# Substitutions in an antibody Fv against MIB2

The target was the MIB/HERC2 domain of the chicken E3 ubiquitin-protein ligase MIB2.

Target sequence (residues named without a prefix): MDLDPYASMQVGMRVVRGVDWKWGSQDSGEGNVGTVVEIGRTGSPTTPDKTVVVQWDQGNRTNYRTGFQGAYDLLLYDNA

Starting Fv (heavy chain H: and light chain L:, each numbered sequentially): VH: EVQLVQSGAEVKKPGSSVKVSCKASGGSFDDYLVSWVRQAPGQGLEWMGVILPELGATNYAQKFQGRVTITADESTSTAYMELSSLRSEDTAVYYCARSPLFGGNFAFPYWGQGTLVTVSS VL: NFMLTQPHSVSESPGKTVTISCTRSSGSIRTDFVQWYQQRPGSAPTTVIYENNKRASGVPDRFSGSIDSSSNSASLTISGLKTEDEADYYCQSLDSSTEHFVFGGGTKLTVL

Modelled complex:
């Protein structure tokens, strides 16, 4: 059974920075929330499988890992 | 510090092809994108396409779709750009540039030195 | 793809302040990070500003970047102009919807 909590990541989910976060203040600080706006896909150079694009409430938008090569940049907000 | 070293200048005839190389050295080679950007004499920067070398995924500017092929060889840390059916307006300096893949601003912190390709009959 | 539009040229005297604009044609300037590059003749571009307003390593603090949602534009501001600032300047973003990198047309800065 897949125990990856990110296996069902969907557009609209709310997230915060996760355990492998190394992107400084792109989220405008720990605890700030963003929204998943795009799911990674095969063949994409900027948003491959096991990555997502997040729009942070503070206006930043970029891609993050949701298991790409075993790294997790995000946590689901509903667990905070 | 990553350094990008490109192959030397080339003179080509119309209708031929050119293949420019871009070898990375130094620093970390973690997840990154390689883009090719050209600049005709006296003109601005024009993005041609991008590759994610780890997966071979590419995307090309519409203007170059069908004429450009971008490849990478991870074992040598080298990316390549091949432009076919050359015309005189393809005379330009061709740059490779690297950007971080993730959490990235999609900036180009690292640029190659440029490769002049001259297309003349 | 959206376009990034810059003035073709700007000029100003040493010691003065200049601002170079970069206007986005569609979608919000806030959506995708804006970068700025300096290019001197015969050289590859170098990063001056990344992530809208952050200076690259070694860039003097007289260089600053900003974005303005009301005009849908980014700006590079250079205060205390020096003759070595004479160069071409480009803004850049990724259009995340097409995965295309977009450069502005470039601005030639002349320091008179």
């Amino acid at each position: 059974m897949d125990l990856d909590p990110y296996a069902s990541m969907q557009v609209g989910m709310r997230v915060v920075r996760g355990v492998d976060w190394k992107w400084g203040s792109q989220d405008s600080g720990e605890g700030n929330v963003g929204t998943v706006v795009e799911i990674g896909r095969t063949g994409s150079p900027t948003t491959p499988d096991k990555t997502v694009v997040v729009q942070w409430d503070q206006g930043n938008r970029t891609n993050y890992r949701t298991g790409f090569q075993g790294a997790y940049d995000l946590l689901l907000y509903d667990n905070a | 510090e990553v350094q990008l070293v490109q192959s030397g200048a080339e003179v080509k005839k119309p209708g031929s092809s050119v293949k420019v190389s871009c070898k990375a050295s130094g620093g970390s080679f973690d997840d990154y994108l390689v883009s090719w950007v050209r600049q005709a004499p006296g003109q601005g920067l024009e993005w041609m396409g991008v590759i994610l070398p780890e997966l071979g995924a590419t995307n090309y500017a519409q203007k170059f779709q069908g004429r450009v092929t971008i490849t990478a060889d991870e074992s040598t840390s080298t990316a390549y750009m091949e432009l076919s059916s050359l015309r005189s307006e393809d005379t330009a300096v061709y740059y490779c540039a690297r950007s971080p893949l993730f959490g990235g601003n999609f900036a180009f912190p690292y640029w190659g030195q440029g490769t002049l390709v001259t297309v003349s009959s | 793809n959206f376009m990034l539009t810059q003035p073709h040229s700007v000029s100003e005297s040493p010691g003065k302040t200049v601002t170079i604009s970069c206007t986005r044609s569609s979608g919000s300037i806030r959506t995708d990070f804006v970068q700025w590059y300096q290019q001197r003749p015969g050289s590859a571009p170098t990063t001056v500003i990344y992530e809208n307003n952050k200076r690259a390593s070694g860039v003097p603090d007289r260089f600053s970047g900003s974005i303005d949602s009301s005009s849908n534009s980014a700006s590079l501001t250079i205060s205390g102009l020096k003759t070595e600032d004479e160069a071409d300047y480009y803004c850049q973003s990724l259009d995340s919807s097409t995965e295309h990198f977009v450069f502005g047309g470039g601005t030639k800065l002349t320091v008179l």

All structures and outcomes here were computed by a predictive model, and no binding was measured.

## L:p.Ser96Thr

The L:p.Ser96Thr mutant ranked better than the starting Fv. In CDR-L3, serine had only grazed the target's Glu38 and Arg61, whereas threonine hydrogen-bonded to Arg61. Its extra methyl group may have helped orient the hydroxyl. This mutant became the reference, the design on which further substitutions were made and judged.

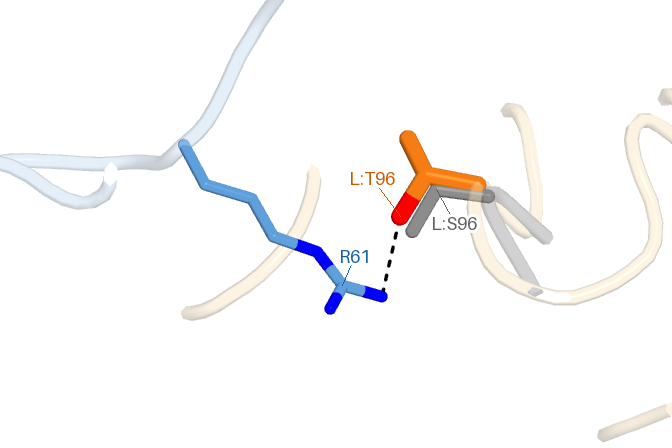
L:p.Ser96Thr beside Arg61, with the old side chain gray, the new one orange and the target blue. These views use one predicted model apiece and draw its polar contacts as dashes; the description keeps to bonds found in a majority of the models.

## L:p.Arg30Gly and L:p.Leu94Phe

The modelled interface improved with L:p.Arg30Gly and L:p.Leu94Phe. In CDR-L1, glycine preserved the backbone hydrogen bond to Asn60, while in CDR-L3 phenylalanine lay against Thr46, as leucine had. L:Thr96 also gained contact with Val53. Removing a positive charge near Arg61 or fitting Thr46 more snugly could have helped, but neither substitution was tested alone. Both were carried forward.

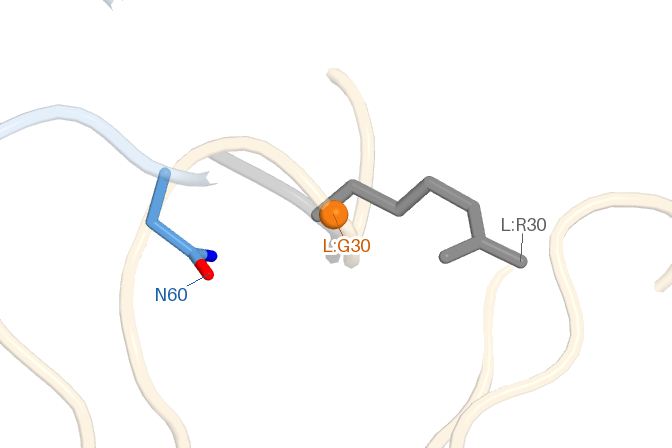
L:p.Arg30Gly with the target's Asn60.

## H:p.Phe102Val and L:p.Thr31Gln

Combining H:p.Phe102Val with L:p.Thr31Gln left the ranking about the same. In CDR-H3, phenylalanine had nestled among Trp23, Thr51, Asn63, Arg65 and Phe68. Valine, smaller but still hydrophobic, gave up Thr51 and Asn63 and reached Tyr64. L:Gln31 kept the backbone pairing with Arg61. The reference was unchanged.

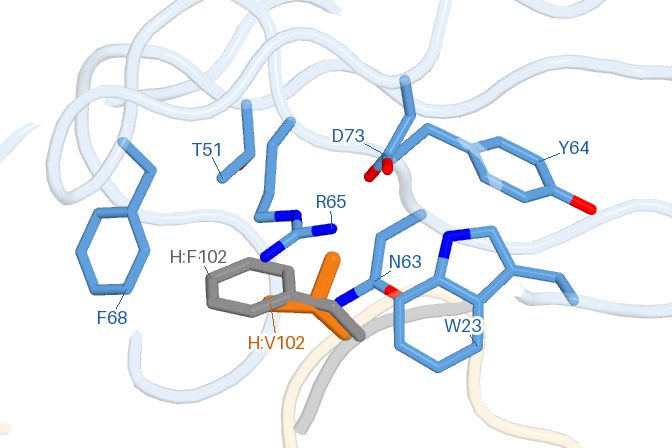
H:p.Phe102Val among target residues including Trp23, Tyr64, Arg65 and Phe68.

## H:p.Asp30Gln

The calculation neither favored nor disfavored H:p.Asp30Gln. This CDR-H1 position made no lasting contact with the target as either residue, which probably explains why removing its charge mattered little. The substitution was not kept.

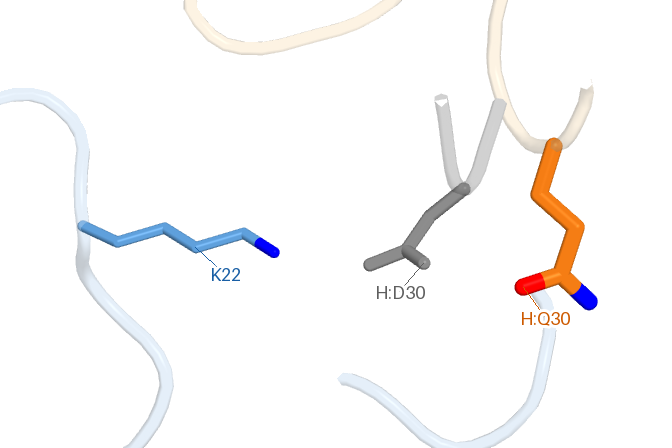
H:p.Asp30Gln with the target's Lys22.

## L:p.Thr31Ile and L:p.Thr96Ser

A mutant carrying L:p.Thr31Ile and the reversion L:p.Thr96Ser came out roughly level with the reference. Isoleucine retained the hydrogen bonds to Asn60 and Arg61, which ran through its backbone. L:Ser96 lost threonine's packing against Val53 and Arg61 but this time hydrogen-bonded to Arg61, suggesting that either hydroxyl could serve in this setting. Neither substitution was adopted.

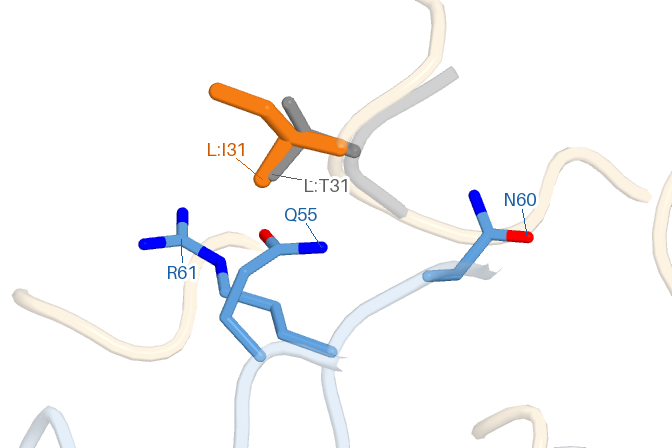
L:p.Thr31Ile near the target's Gln55, Asn60 and Arg61.

## H:p.Leu52Asp and H:p.Phe102Ile

Together, H:p.Leu52Asp and H:p.Phe102Ile ranked worse and were dropped. In CDR-H2, aspartate still lay against Pro45, but it put a charge beside a nonpolar ring that cannot donate a hydrogen bond. H:Ile102 held Trp23, Arg65 and Phe68 while losing Thr51 and Asn63, and the bond from H:Glu54 to Gln69 disappeared. This mutant alone could not show which substitution was responsible.

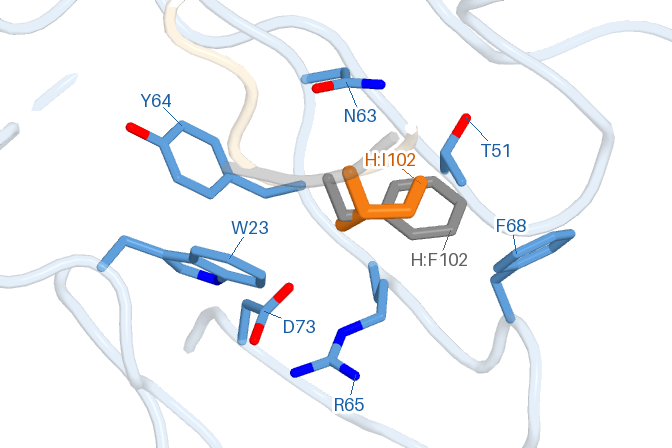
H:p.Phe102Ile with target residues including Trp23, Thr51, Asn63 and Phe68.

## H:p.Phe102Ile and L:p.Thr31Ile

Pairing H:p.Phe102Ile with L:p.Thr31Ile made no appreciable difference to the prediction, so the reference stood. H:Ile102 again kept the contacts with Trp23, Arg65 and Phe68, and L:Ile31 kept its backbone bonds. Since isoleucine at H:102 was tolerated here, H:Asp52 became the likelier cause of the preceding setback.

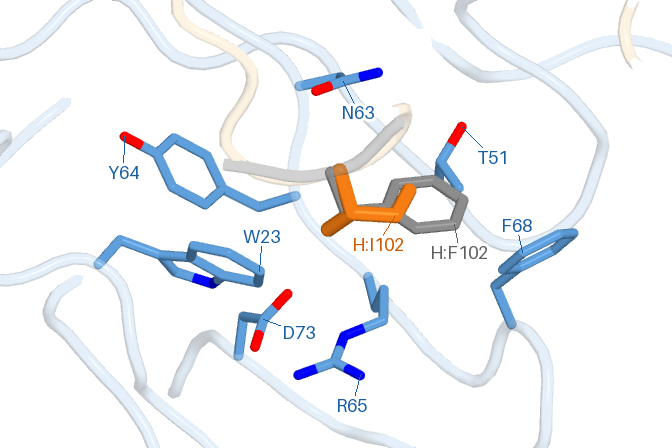
H:p.Phe102Ile amid the target's Trp23, Arg65, Phe68 and their neighbors.

## H:p.Leu52Trp and L:p.Phe33Val

With H:p.Leu52Trp and L:p.Phe33Val, the modelled interface deteriorated sharply. Tryptophan reached beyond Pro45 to Thr46, Pro48 and Phe68, but H:Leu33 came away from Pro45 and Thr46, and H:Leu101 from Thr46. In CDR-L1, valine kept Asn60 but lost Gln26. The bulky indole may have displaced its neighbors, the valine may have left a gap, or both. The pair was discarded.

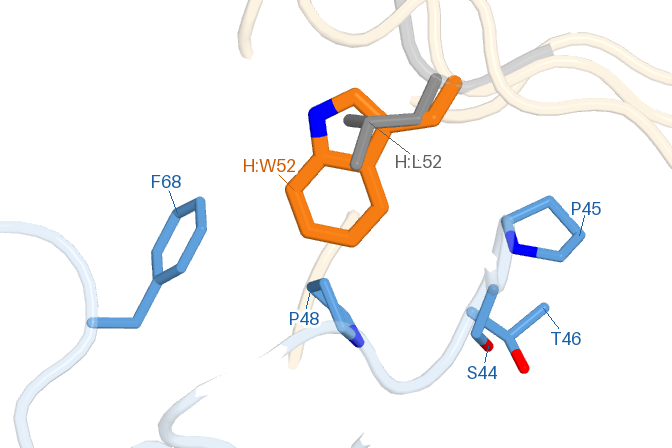
H:p.Leu52Trp beside the target's Ser44, Pro45, Thr46, Pro48 and Phe68.

## H:p.Ser99Gly and H:p.Asn105Ser

The CDR-H3 substitutions H:p.Ser99Gly and H:p.Asn105Ser came out ahead in the prediction. Neither original residue had touched the target consistently, and of the replacements only H:Ser105 brushed it, at Gln26. Elsewhere, H:Phe106 gained packing with Asn63 and H:Leu55 with Pro48, while the loop lost backbone bonds to Gln26 and Thr62. These contacts do not clearly explain the gain, though smaller residues may have let the loop settle differently. Both substitutions entered the reference.

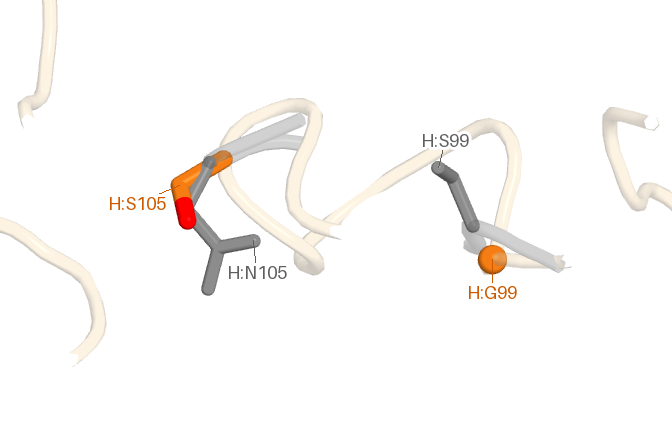
H:p.Ser99Gly and H:p.Asn105Ser, with no target residue near enough to be drawn.

## H:p.Thr58Tyr and L:p.Thr31Trp

The mutant with H:p.Thr58Tyr and L:p.Thr31Trp ranked about even with the new reference and was set aside. Tyrosine in CDR-H2 only skimmed Gly43 and Pro45, like the threonine before it. L:Trp31 kept the same backbone pairing and packing with Arg61, so neither large ring found a new partner.

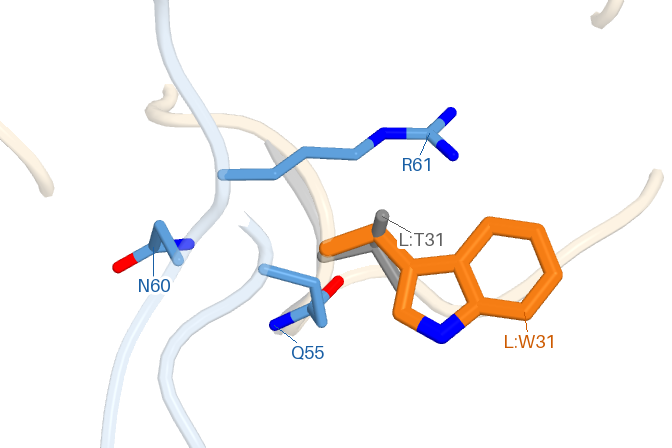
L:p.Thr31Trp alongside the target's Gln55, Asn60 and Arg61.

## H:p.Leu101Thr and L:p.Phe33Leu

The combination of H:p.Leu101Thr and L:p.Phe33Leu was strongly disfavored by the calculation. In CDR-H3, the shorter, more polar threonine kept the backbone bond to Asn63 but lost leucine's packing against Thr46 and Phe68. L:Leu33 touched only Asn60, where phenylalanine had also covered Gln26 and Thr62. Thinner packing at either site could account for the result, and neither substitution was retained.

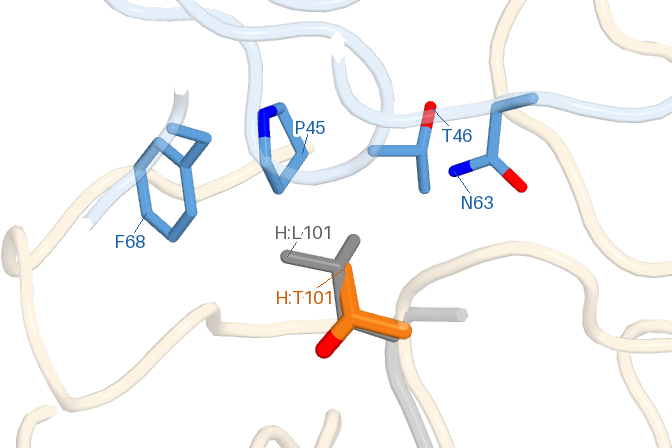
H:p.Leu101Thr with the target's Pro45, Thr46, Asn63 and Phe68.

## L:p.Thr96His

On its own, L:p.Thr96His came out behind the reference and was rejected. Histidine still rested against Val53 and Arg61, but it lacked the hydrogen bonds that threonine by then made to Glu38 and Arg61. An imidazole can form such bonds, so the likely problem was geometry: its nitrogens sit farther from the backbone than a threonine hydroxyl does.

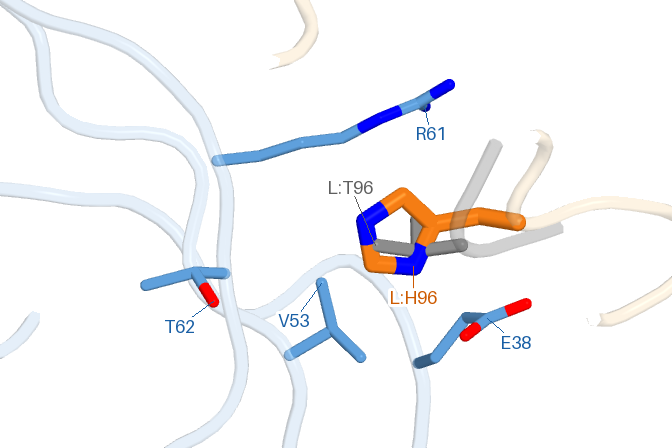
L:p.Thr96His among the target's Glu38, Val53, Arg61 and Thr62.

## L:p.Phe33Leu and L:p.Glu99Gln

Introducing L:p.Phe33Leu with L:p.Glu99Gln gave a mutant that ranked worse. Leucine again lost Gln26 and Thr62. In CDR-L3, neutral glutamine hydrogen-bonded to Glu38, Ser44, Thr46 and Thr47, but gave up glutamate's salt bridge to Arg41 and its packing with Ser44 and Pro45. The new hydrogen bonds apparently did not offset the combined losses, and the reference stayed in place.

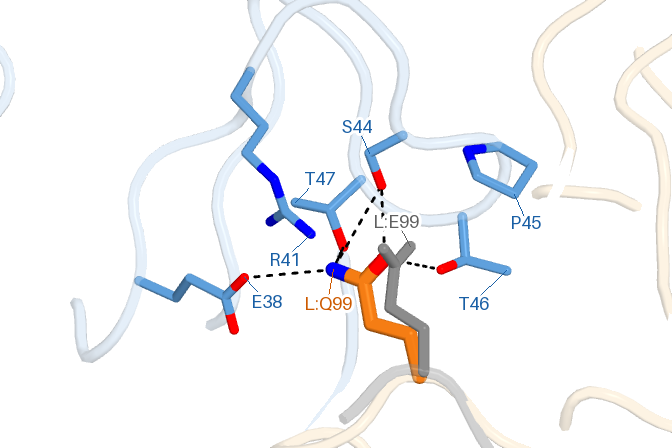
L:p.Glu99Gln with target residues including Glu38, Arg41, Ser44 and Thr46.

## H:p.Phe102Thr and L:p.Gly30His

The pair H:p.Phe102Thr and L:p.Gly30His fell far behind in the prediction and was not carried forward. Of phenylalanine's partners, threonine kept only Arg65, whereas valine and isoleucine had also held Trp23 and Phe68. L:His30 preserved the backbone bond to Asn60. Lost hydrophobic contact at H:102 is therefore the more plausible cause, although a cost from histidine cannot be excluded.

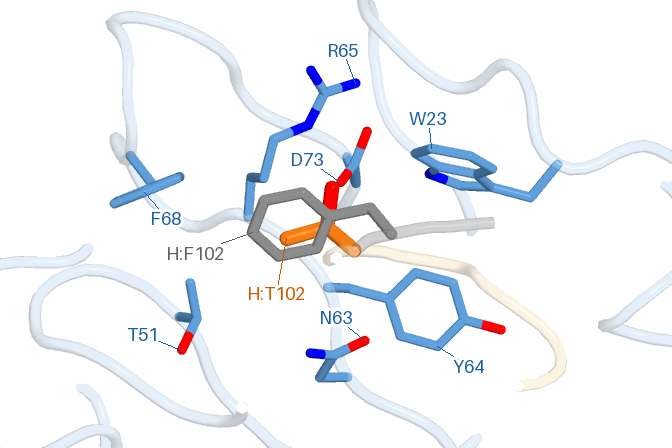
H:p.Phe102Thr among target residues including Trp23, Arg65 and Phe68.

## L:p.Gly30Val and L:p.Glu99Met

After L:p.Gly30Val and L:p.Glu99Met, the modelled interface deteriorated. Valine maintained the backbone bond to Asn60. Methionine merely leaned on Glu38, without glutamate's salt bridge to Arg41 or its hydrogen bonds to Ser44 and Thr46. A nonpolar side chain seems poorly suited to this polar site, though its effect was not isolated. Neither substitution was kept.

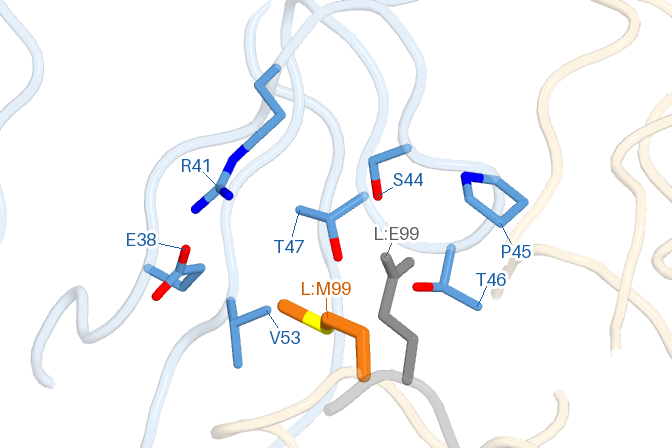
L:p.Glu99Met near target residues including Glu38, Arg41, Ser44 and Thr46.

## The resulting Fv

The best design combined H:p.Ser99Gly, H:p.Asn105Ser, L:p.Arg30Gly, L:p.Leu94Phe and L:p.Ser96Thr. It ranked far better than the starting Fv, and its interface was predicted with confidence.

Final sequence: VH: EVQLVQSGAEVKKPGSSVKVSCKASGGSFDDYLVSWVRQAPGQGLEWMGVILPELGATNYAQKFQGRVTITADESTSTAYMELSSLRSEDTAVYYCARGPLFGGSFAFPYWGQGTLVTVSS VL: NFMLTQPHSVSESPGKTVTISCTRSSGSIGTDFVQWYQQRPGSAPTTVIYENNKRASGVPDRFSGSIDSSSNSASLTISGLKTEDEADYYCQSFDTSTEHFVFGGGTKLTVL

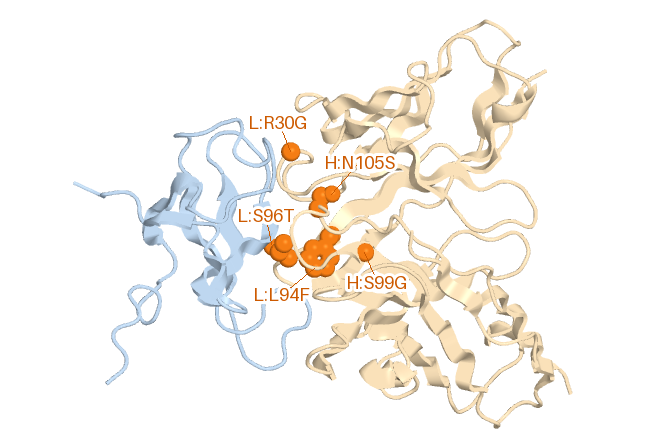
The whole final complex, with the target pale blue, the Fv pale orange and side chains that differ from the start as orange spheres.

## What this target wants from a binder

The predictions favored hydrophobic cover for the target's Pro45 and Thr46, supplied by H:Leu33, H:Leu52, H:Leu101, H:Phe106 and L:Phe94. They also favored a nonpolar residue at H:102 reaching Trp23 and Phe68, whether phenylalanine, isoleucine or valine, and phenylalanine at L:33 spanning Gln26, Asn60 and Thr62.

At the polar sites, they preferred glutamate at L:99 facing Arg41 and a small hydroxyl residue at L:96 between Glu38 and Arg61, with L:Asp32 and L:Asp95 also pairing with Arg61. Small residues at H:99, H:105 and L:30 were favored within paired substitutions, while L:31, bonded through its backbone, accepted varied side chains.

The disfavored mutants suggest avoiding aspartate or tryptophan at H:52, threonine at H:101 or H:102, smaller aliphatic residues at L:33, histidine at L:96 and loss of the charge at L:99. Only the histidine was tested alone, so the other cautions remain inferences from pairs.